Scientist: This site poses the problem of covering exposed hydrophobic side chains, spread over several helices, while accommodating the arginines and lysine among them. The target is a bacterial DUF6285 domain-containing protein, and the binder is a helical minibinder of 64 residues.

The target sequence is: MQDRPTAPELLDAVREFITTELLPTVGDARLRFRTLVAANLLDMMHRELALEPALLRAEWERLTALLGDAAPSPANESELAAAVAAQQAILCTLIRQDRAPSGTFTALTHSVRAKLEIANPRYLDAFEPV

The starting binder is: MSEEKKKKKLLKLYLPYVKNISIIANFLFDSKEKKKLAADLREILREIFPNLDTEEVDKEIDKI

The two are predicted to dock like this:
Amino acid sequence: MQDRPTAPELLDAVREFITTELLPTVGDARLRFRTLVAANLLDMMHRELALEPALLRAEWERLTALLGDAAPSPANESELAAAVAAQQAILCTLIRQDRAPSGTFTALTHSVRAKLEIANPRYLDAFEPV
Amino acid sequence: MSEEKKKKKLLKLYLPYVKNISIIANFLFDSKEKKKLAADLREILREIFPNLDTEEVDKEIDKI
């Protein structure tokens, strides 16, 4: 386990270098835009590291309630990810069979909002809450 | 809310998620990576949204 700096701190440092020192030296318009995309990707990765544990836990809780499962809470992130993947596979099967529970598409909307929270939260400002 | 309205709301929200991926792919990935990503995204789309009209999202994946 690393002491310091942390992965989020390193991502922020690289993004800061790109935007403040590198970007002003780039004259080519396409390369300038590619540089901005790279910087935004570092921001996305920073949000992923910060947010994913809680968002994945919320997904597990939501799908557990939707599917009526009484299983105990997963003990670690690896077991949590596997449990959510299994829940999602079951739900997809139910949808294909036209047997999805009431509330399925509301739950899927929450899942997509979680994806956008990491990928680009500004899109969420344009949409009604669930 | 009707099931059709919920489905439309879901796809309307998923579209900008795919747009974000399309931008990343077109500016940072090579042709081989883009083809694999597009194929994977189409598979995911069919898995998550079976029996839905996903035309708008499919058009966005086509941009990859």
């Amino acid at each position: 386990m690393q002491d310091r700096p942390t992965a989020p701190e390193l991502l922020d440092a690289v993004r800061e270098f790109i935007t403040t020192e590198l970007l002003p030296t780039v004259g080519d318009a396409r390369l300038r835009f590619r540089t901005l995309v790279a910087a935004n990707l570092l921001d996305m990765m920073h949000r992923e590291l910060a947010l994913e544990p809680a968002l994945l836990r919320a997904e597990w809780e939501r799908l557990t309630a939707l599917l009526g499962d009484a299983a105990p809470s997963p003990a670690n992130e690896s077991e949590l990810a596997a449990a959510v993947a299994a829940q999602q596979a079951i739900l997809c099967t139910l949808i294909r069979q036209d047997r999805a529970p009431s509330g399925t598409f509301t739950a899927l909307t929450h899942s997509v909002r979680a994806k956008l929270e990491i990928a680009n939260p500004r899109y969420l400002d344009a949409f009604e809450p669930v | 809310m009707s099931e059709e309205k919920k489905k439309k709301k879901l796809l309307k929200l998923y579209l900008p998620y795919v747009k974000n991926i399309s931008i990343i792919a077109n500016f940072l990935f090579d042709s081989k990576e883009k083809k694999k990503l597009a194929a994977d995204l189409r598979e995911i789309l069919r898995e998550i949204f079976p029996n839905l009209d996903t035309e708008e999202v499919d058009k966005e994946i086509d941009k990859i």

Colleague: The binder's first helix lies along the target, from F105 past V112 and F127 to V37, while its second helix meets target C92 and R96. Every structure and effect on binding here is computed, not measured. Each mutant is made from, and compared with, the best design so far, which we call the template.

Scientist: What do K19V, I23L and R46E do?

Colleague: The modelled interface deteriorates sharply. In the template, K19 grazes target Y123, I23 grazes target F33 and V37, and R46 makes a backbone hydrogen bond with target R96. The mutant cannot be placed reliably, so its contacts are unknown and the cause stays open.

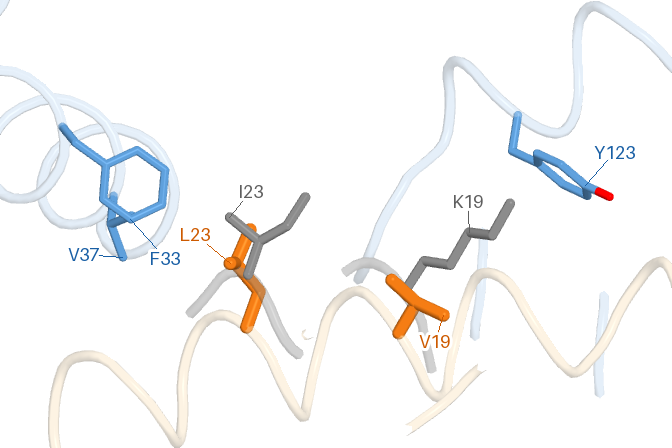
Binder replacements I23L and K19V are shown near target F33, V37 and Y123, with old side chains gray, new ones orange and target residues blue. Here and below, any dashes link polar atoms that lie close in one sampled model; the text counts only contacts that most of the models share.

Scientist: And L13P, Y17F and N20F, all in the first helix?

Colleague: Predicted affinity is far lower, with no dependable pose. L13 normally rests against target V112, R113, L116 and F127, and Y17 against target K115, L116 and A119, while N20 makes only light contact. Proline could both remove packing and distort the helix, though its effect is not isolated.

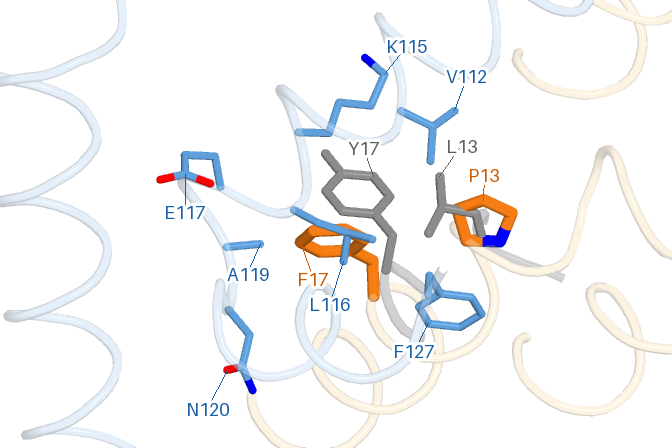
Binder Y17F and L13P appear with target V112, K115, L116, A119 and F127.

Scientist: How about K6N with L52V?

Colleague: The pair is predicted to be deleterious. N6 settles against target F105, which the lysine only brushes, and loop position 52 has no lasting contact either way. Elsewhere, binder L28 loses target A38, but the local contacts do not explain the decline.

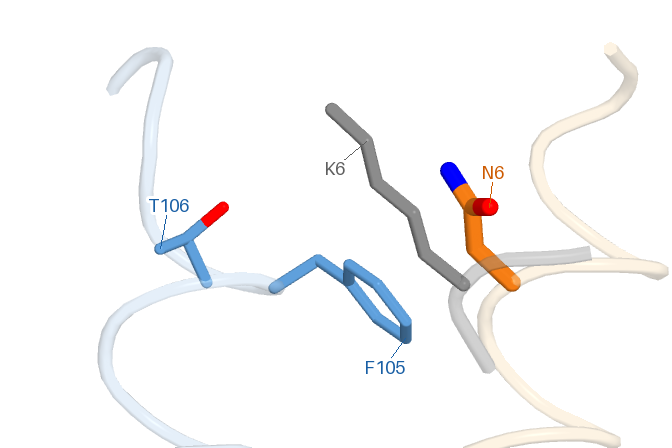
Binder K6N is shown beside target F105 and T106.

Scientist: What happens with K7N, N20Y and F27Y?

Colleague: Predicted affinity decreases steeply, and the binder's placement becomes uncertain. In the template, K7 leans on target F105, and F27 lies among target R30, F33, R34 and V37. A shorter residue at 7, extra bulk at 20 or a hydroxyl at 27 could each disturb the fit.

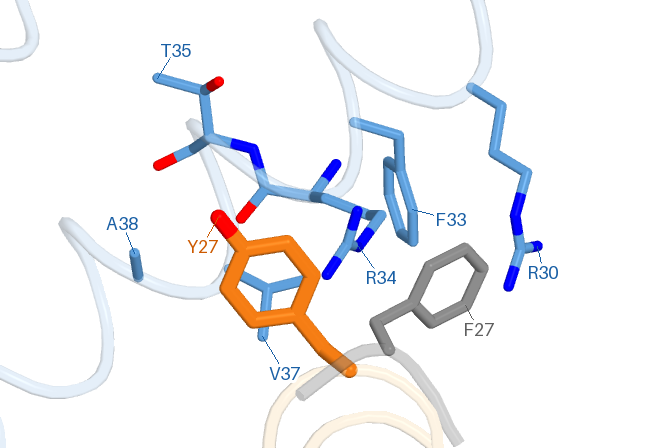
Binder F27Y appears among target R30, F33, R34 and V37.

Scientist: What about K12F, I48R and N51D?

Colleague: They are predicted to be severely damaging, and no trustworthy pose emerges. K12 originally contacts target F127, while loop residue N51 has no regular partner. I48 sits at the edge of target C92, I95 and L108, a nonpolar patch that may suit a charged arginine poorly.

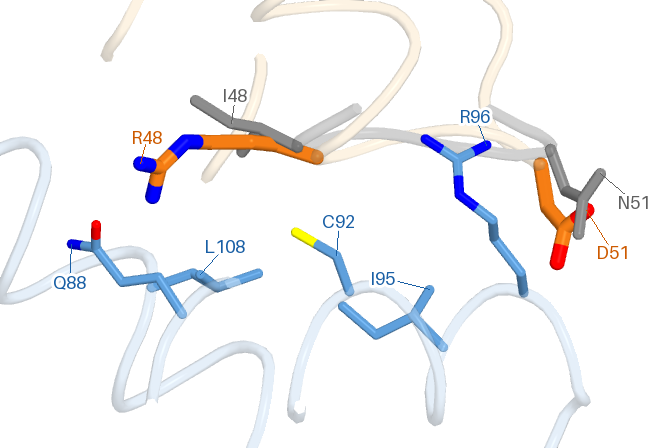
Binder I48R and N51D are drawn with target C92, I95, R96 and L108.

Scientist: And E3K, L10F and R46K?

Colleague: The modelled interface deteriorates greatly, leaving no clear binding geometry. Template L10 fits among target F105, L108, T109 and V112, where a rigid ring may be too large. However, E3 near target F105 and R46 at target R96 change too, so the blame cannot be assigned.

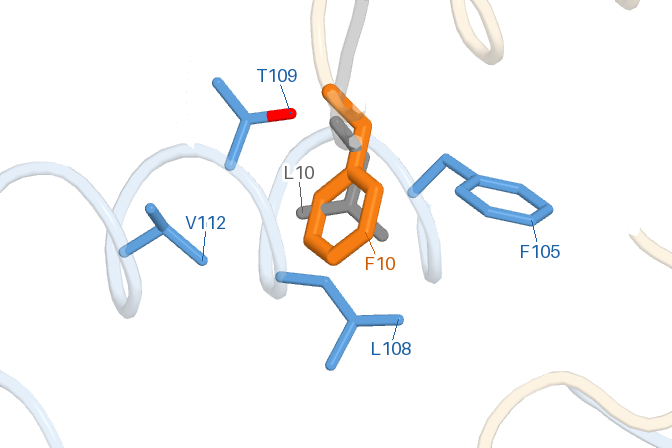
Binder L10F is shown with target F105, L108, T109 and V112.

Scientist: What follows from K6I and K9E?

Colleague: Predicted affinity is much lower, and the mutant has no settled position. K6 only skims target F105 and T106, and K9 the target's tail, E128 to V130. A glutamate might be repelled by target E128, but such light contacts hardly explain so large an effect.

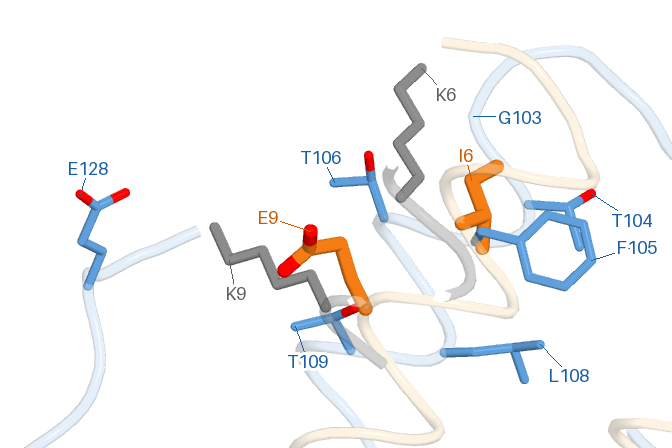
Binder K6I and K9E appear with target F105, T106, T109 and E128.

Scientist: How do K9R, F27M and L28V fare?

Colleague: Predicted affinity decreases. R9 gains hydrogen bonds to the backbone of target E128 and P129 and packs against V130. But M27 contacts target V37 and A38 without the ring's reach to R30, F33 and R34, and V28 gives up leucine's packing. Binder E47 and P50 also lose target C92 and I95. These losses plausibly outweigh the gains.

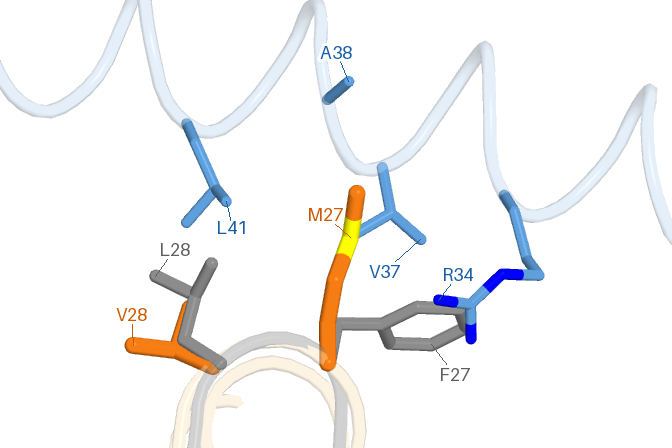
Binder F27M and L28V are drawn with target R34, V37, A38 and L41.

Scientist: And L10M with F27Y?

Colleague: This pair is predicted to be highly deleterious, with no reliable pose. Both replacements look conservative, but they alter well-packed residues, L10 by target L108 and F27 by target F33. Shape or polarity may be tightly constrained at either site.

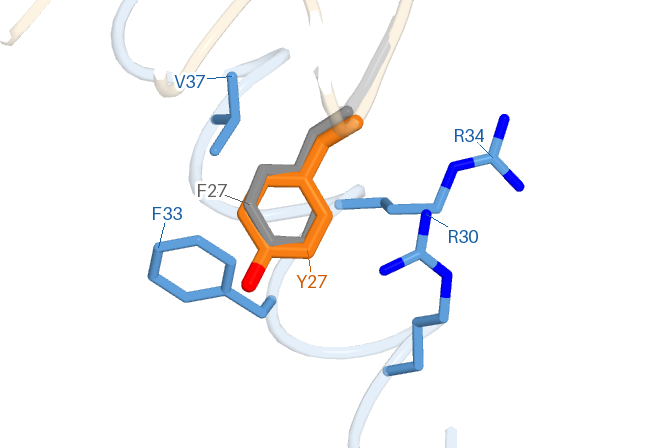
Binder F27Y is shown beside target R30, F33, R34 and V37.

Scientist: What of E3N, K9I and L28S?

Colleague: The modelled interface deteriorates. Positions 3 and 9 remain marginal, while the small, polar S28 gives up leucine's contact with target V37 and A38. Despite some new packing elsewhere, binder L13, Y14 and Y17 lose target L116, V112 and A119 respectively, so the cost may be spread along the helix.

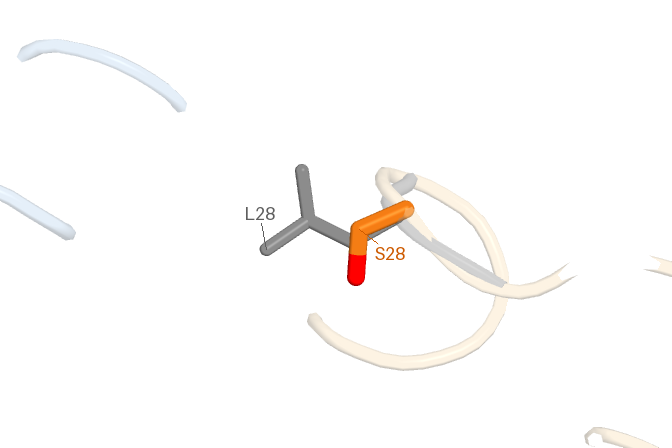
Binder L28S is shown with no target residue near enough to draw.

Scientist: What do L10E, N20F and E47W give?

Colleague: Predicted affinity decreases drastically, and no credible pose remains. L10E would put a carboxylate in the largely nonpolar patch around target L108, probably at a desolvation cost. Large rings at 20, near target N120, and at 47, against target C92, could also crowd the interface.

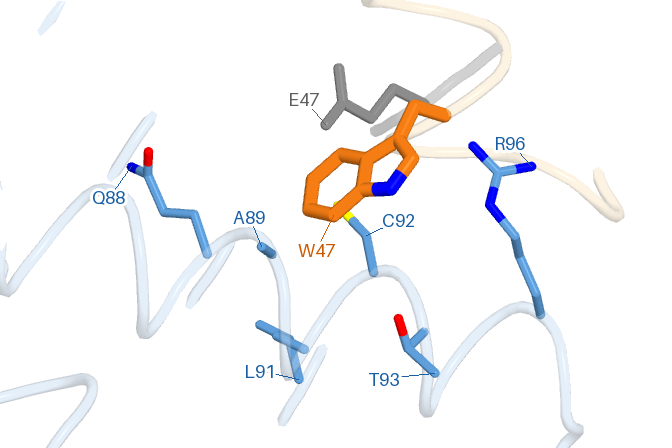
Binder E47W appears with target Q88, C92 and R96.

Scientist: And K7I, L10Q and I48H?

Colleague: These are predicted to be very damaging, with the pose unresolved, so the starting design is still the template. K7 and L10 both normally contact target F105, and L10 and I48 both border target L108. Glutamine and histidine may be too polar there.

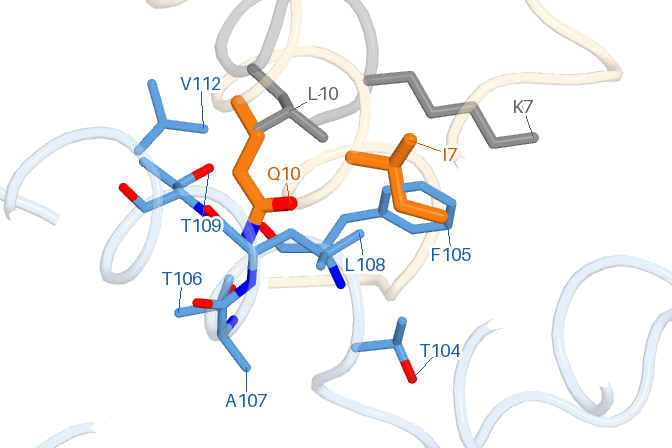
Binder L10Q and K7I are drawn with target F105, L108, T109 and V112.

Scientist: What happens with I21Q, A38K and E47S?

Colleague: The modelled interface improves, and this mutant becomes the template. Q21 now brushes target A119, binder K38 has no steady contact, and S47 touches target C92 more lightly than glutamate does. A hydrogen bond appears between unchanged binder N20 and target N120. The gain may come from a small repositioning that pairs these amides, but no single replacement can be credited.

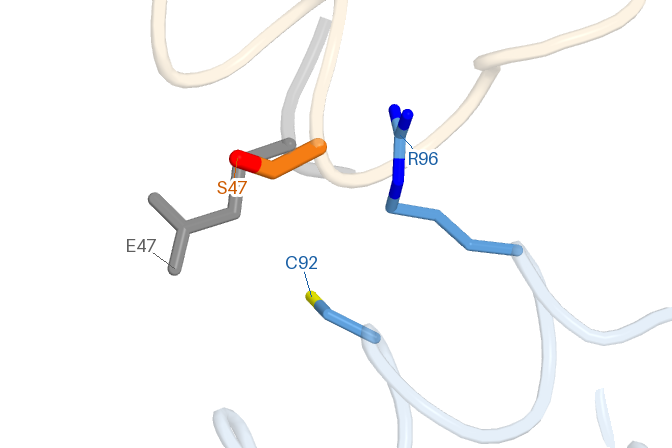
Binder E47S is shown near target C92 and R96.

Scientist: How about Y14F and D30S?

Colleague: Predicted affinity is lower. Y14 packs against target V112, whereas F14 hardly reaches it, and loop position 30 stays off the target. Binder L10 loses target F105, Y17 loses target A119, and F27 shifts its contacts. Tyrosine's extra reach may help seat the helix, although D30S could contribute.

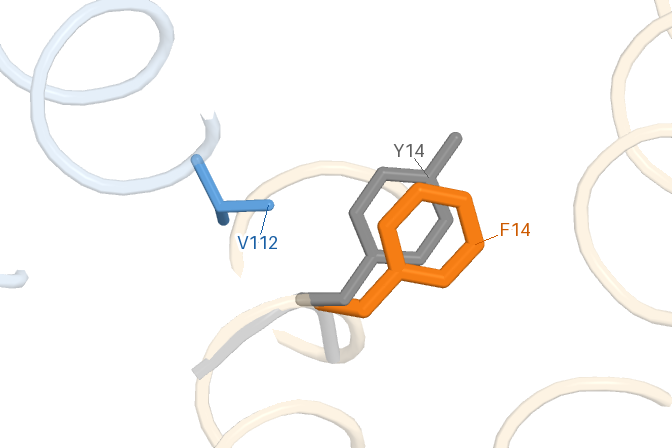
Binder Y14F appears beside target V112.

Scientist: And E3K, P16L and L28V?

Colleague: Together they are predicted to be advantageous, and all enter the template. K3 packs against target F105, L16 keeps proline's partners, target Y123 and F127, and V28 retains only a glancing contact with target L41. Binder K6 gains a hydrogen bond to target T106, though Y14 and Y17 lose some packing. Leucine may make a more regular helix than proline while covering the same rings, but that is an inference from a combined change.

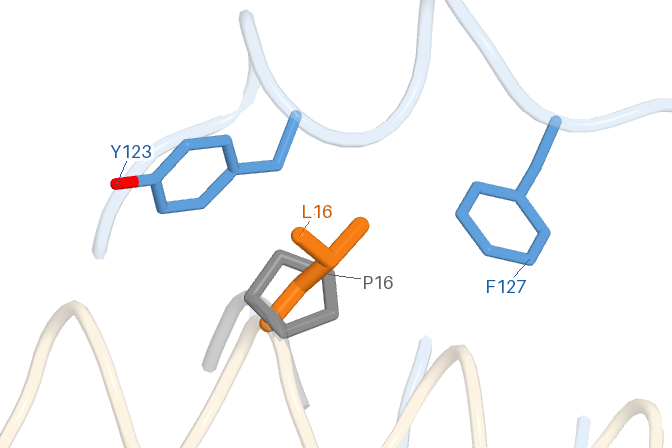
Binder P16L is drawn with target Y123 and F127.

Scientist: What do K9I and Y14W do?

Colleague: Predicted affinity increases, and both are carried forward. I9 packs against target F127, which lysine only grazes. W14 spans target V112 and K115, where this template's tyrosine scarcely meets V112; the broad indole plausibly covers both the valine and the lysine's hydrocarbon stem. Binder Y17 regains target A119 and P50 regains target I95, although the K6 hydrogen bond and L10's contact with target V112 go.

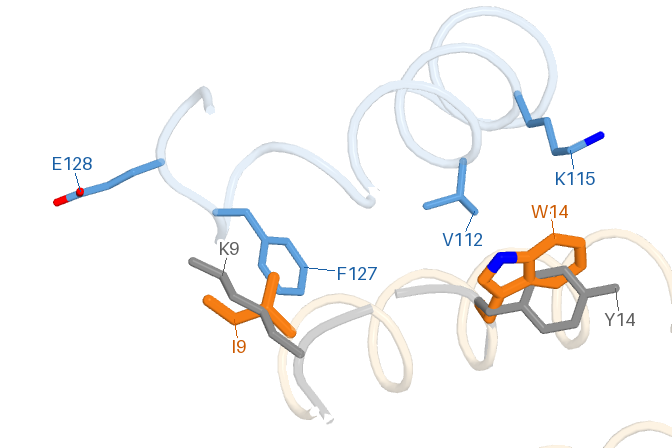
Binder Y14W and K9I appear with target V112, K115, F127 and E128.

Scientist: What about W14F, I24V and N51D?

Colleague: They are predicted to be damaging. F14 loses target K115 and only skims V112. The shorter V24 keeps target L41 but not M44, and position 51 remains out of contact. Binder N20 also loses its hydrogen bond to target N120. Smaller side chains seem to leave this surface underfilled.

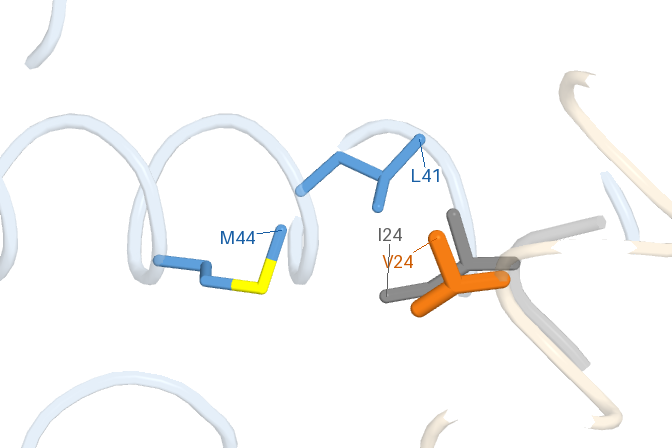
Binder I24V is shown with target L41 and M44.

Scientist: And K3E, W14F and S22A?

Colleague: Predicted affinity is lower than the template's. K3 has no steady contact in this template, E3 just brushes target F105, and position 22 stays clear. F14 again gives up tryptophan's packing, while binder L13 loses target V112 and L116 and Y17 loses target A119. The recurrence points toward W14F without isolating it.

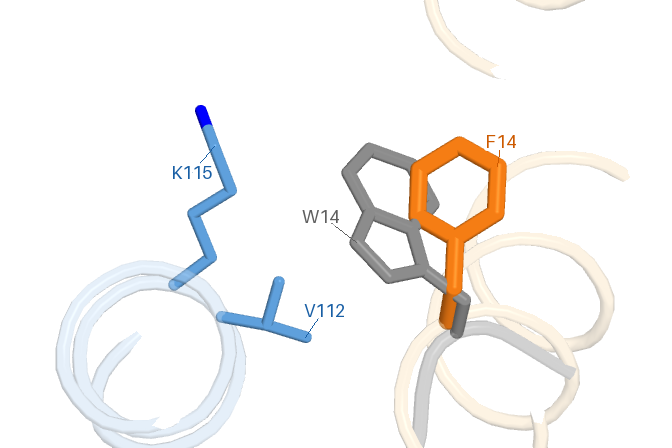
Binder W14F is drawn beside target V112 and K115.

Scientist: How do K3E, V28A and N51D fare?

Colleague: The combination is predicted to be neutral, and the template stays. E3 grazes target F105, A28 loses a faint contact with target L41, and D51 has no partner. Binder L13 loses target L116 without evident cost. This tolerance of K3E and N51D strengthens the case against W14F in the previous two mutants.

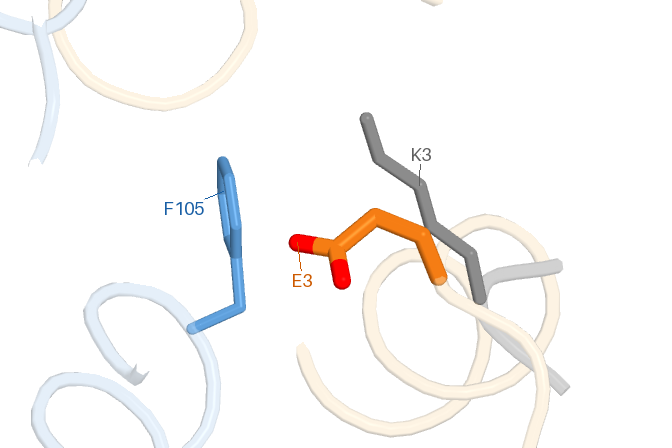
Binder K3E appears near target F105.

Scientist: Which design comes out best overall?

Colleague: The one carrying E3K, K9I, Y14W, P16L, I21Q, L28V, A38K and E47S. Its predicted affinity is far higher than the starting binder's, and its interface is modelled with confidence.

Its sequence is: MSKEKKKKILLKLWLLYVKNQSIIANFVFDSKEKKKLKADLREILRSIFPNLDTEEVDKEIDKI

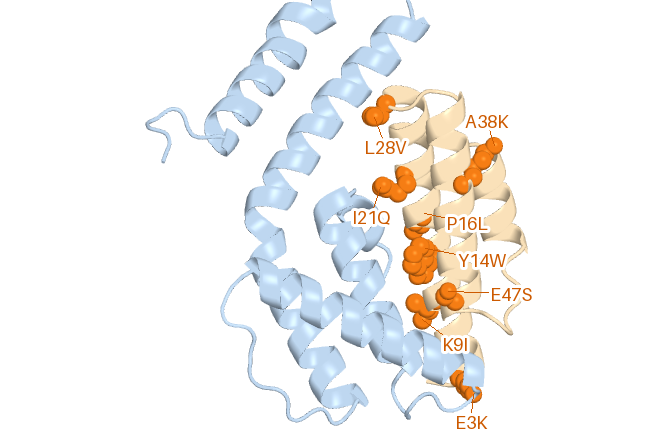
The whole final complex shows the target in pale blue and the binder in pale orange, with side chains that differ from the start as orange spheres.

Scientist: So what does this target want from a binder?

Colleague: The predictions favor a long helix with a closely fitted hydrophobic face. Leucine at binder position 10 meets target L108 and T109. L13, W14 and Y17 cover the target's V112 to A119 stretch, with a large aromatic preferred at 14. Aliphatic residues at 9 and 16 meet target F127, and I24 and F27 cover the target helix from R34 to M44. Within that face, an asparagine at 20 can hydrogen bond to target N120. Binder S47, I48 and P50 add support at target C92, L108 and I95, while positions 3 and 51 look permissive.

The predictions disfavor mutants that replace L10 or F27, put proline at 13, phenylalanine at 14 or a ring at 20, or bring polar or charged residues to 48. Because these replacements all come in combinations, each preference is an inference, but together they favor keeping the fitted core and extending nonpolar coverage at its edges.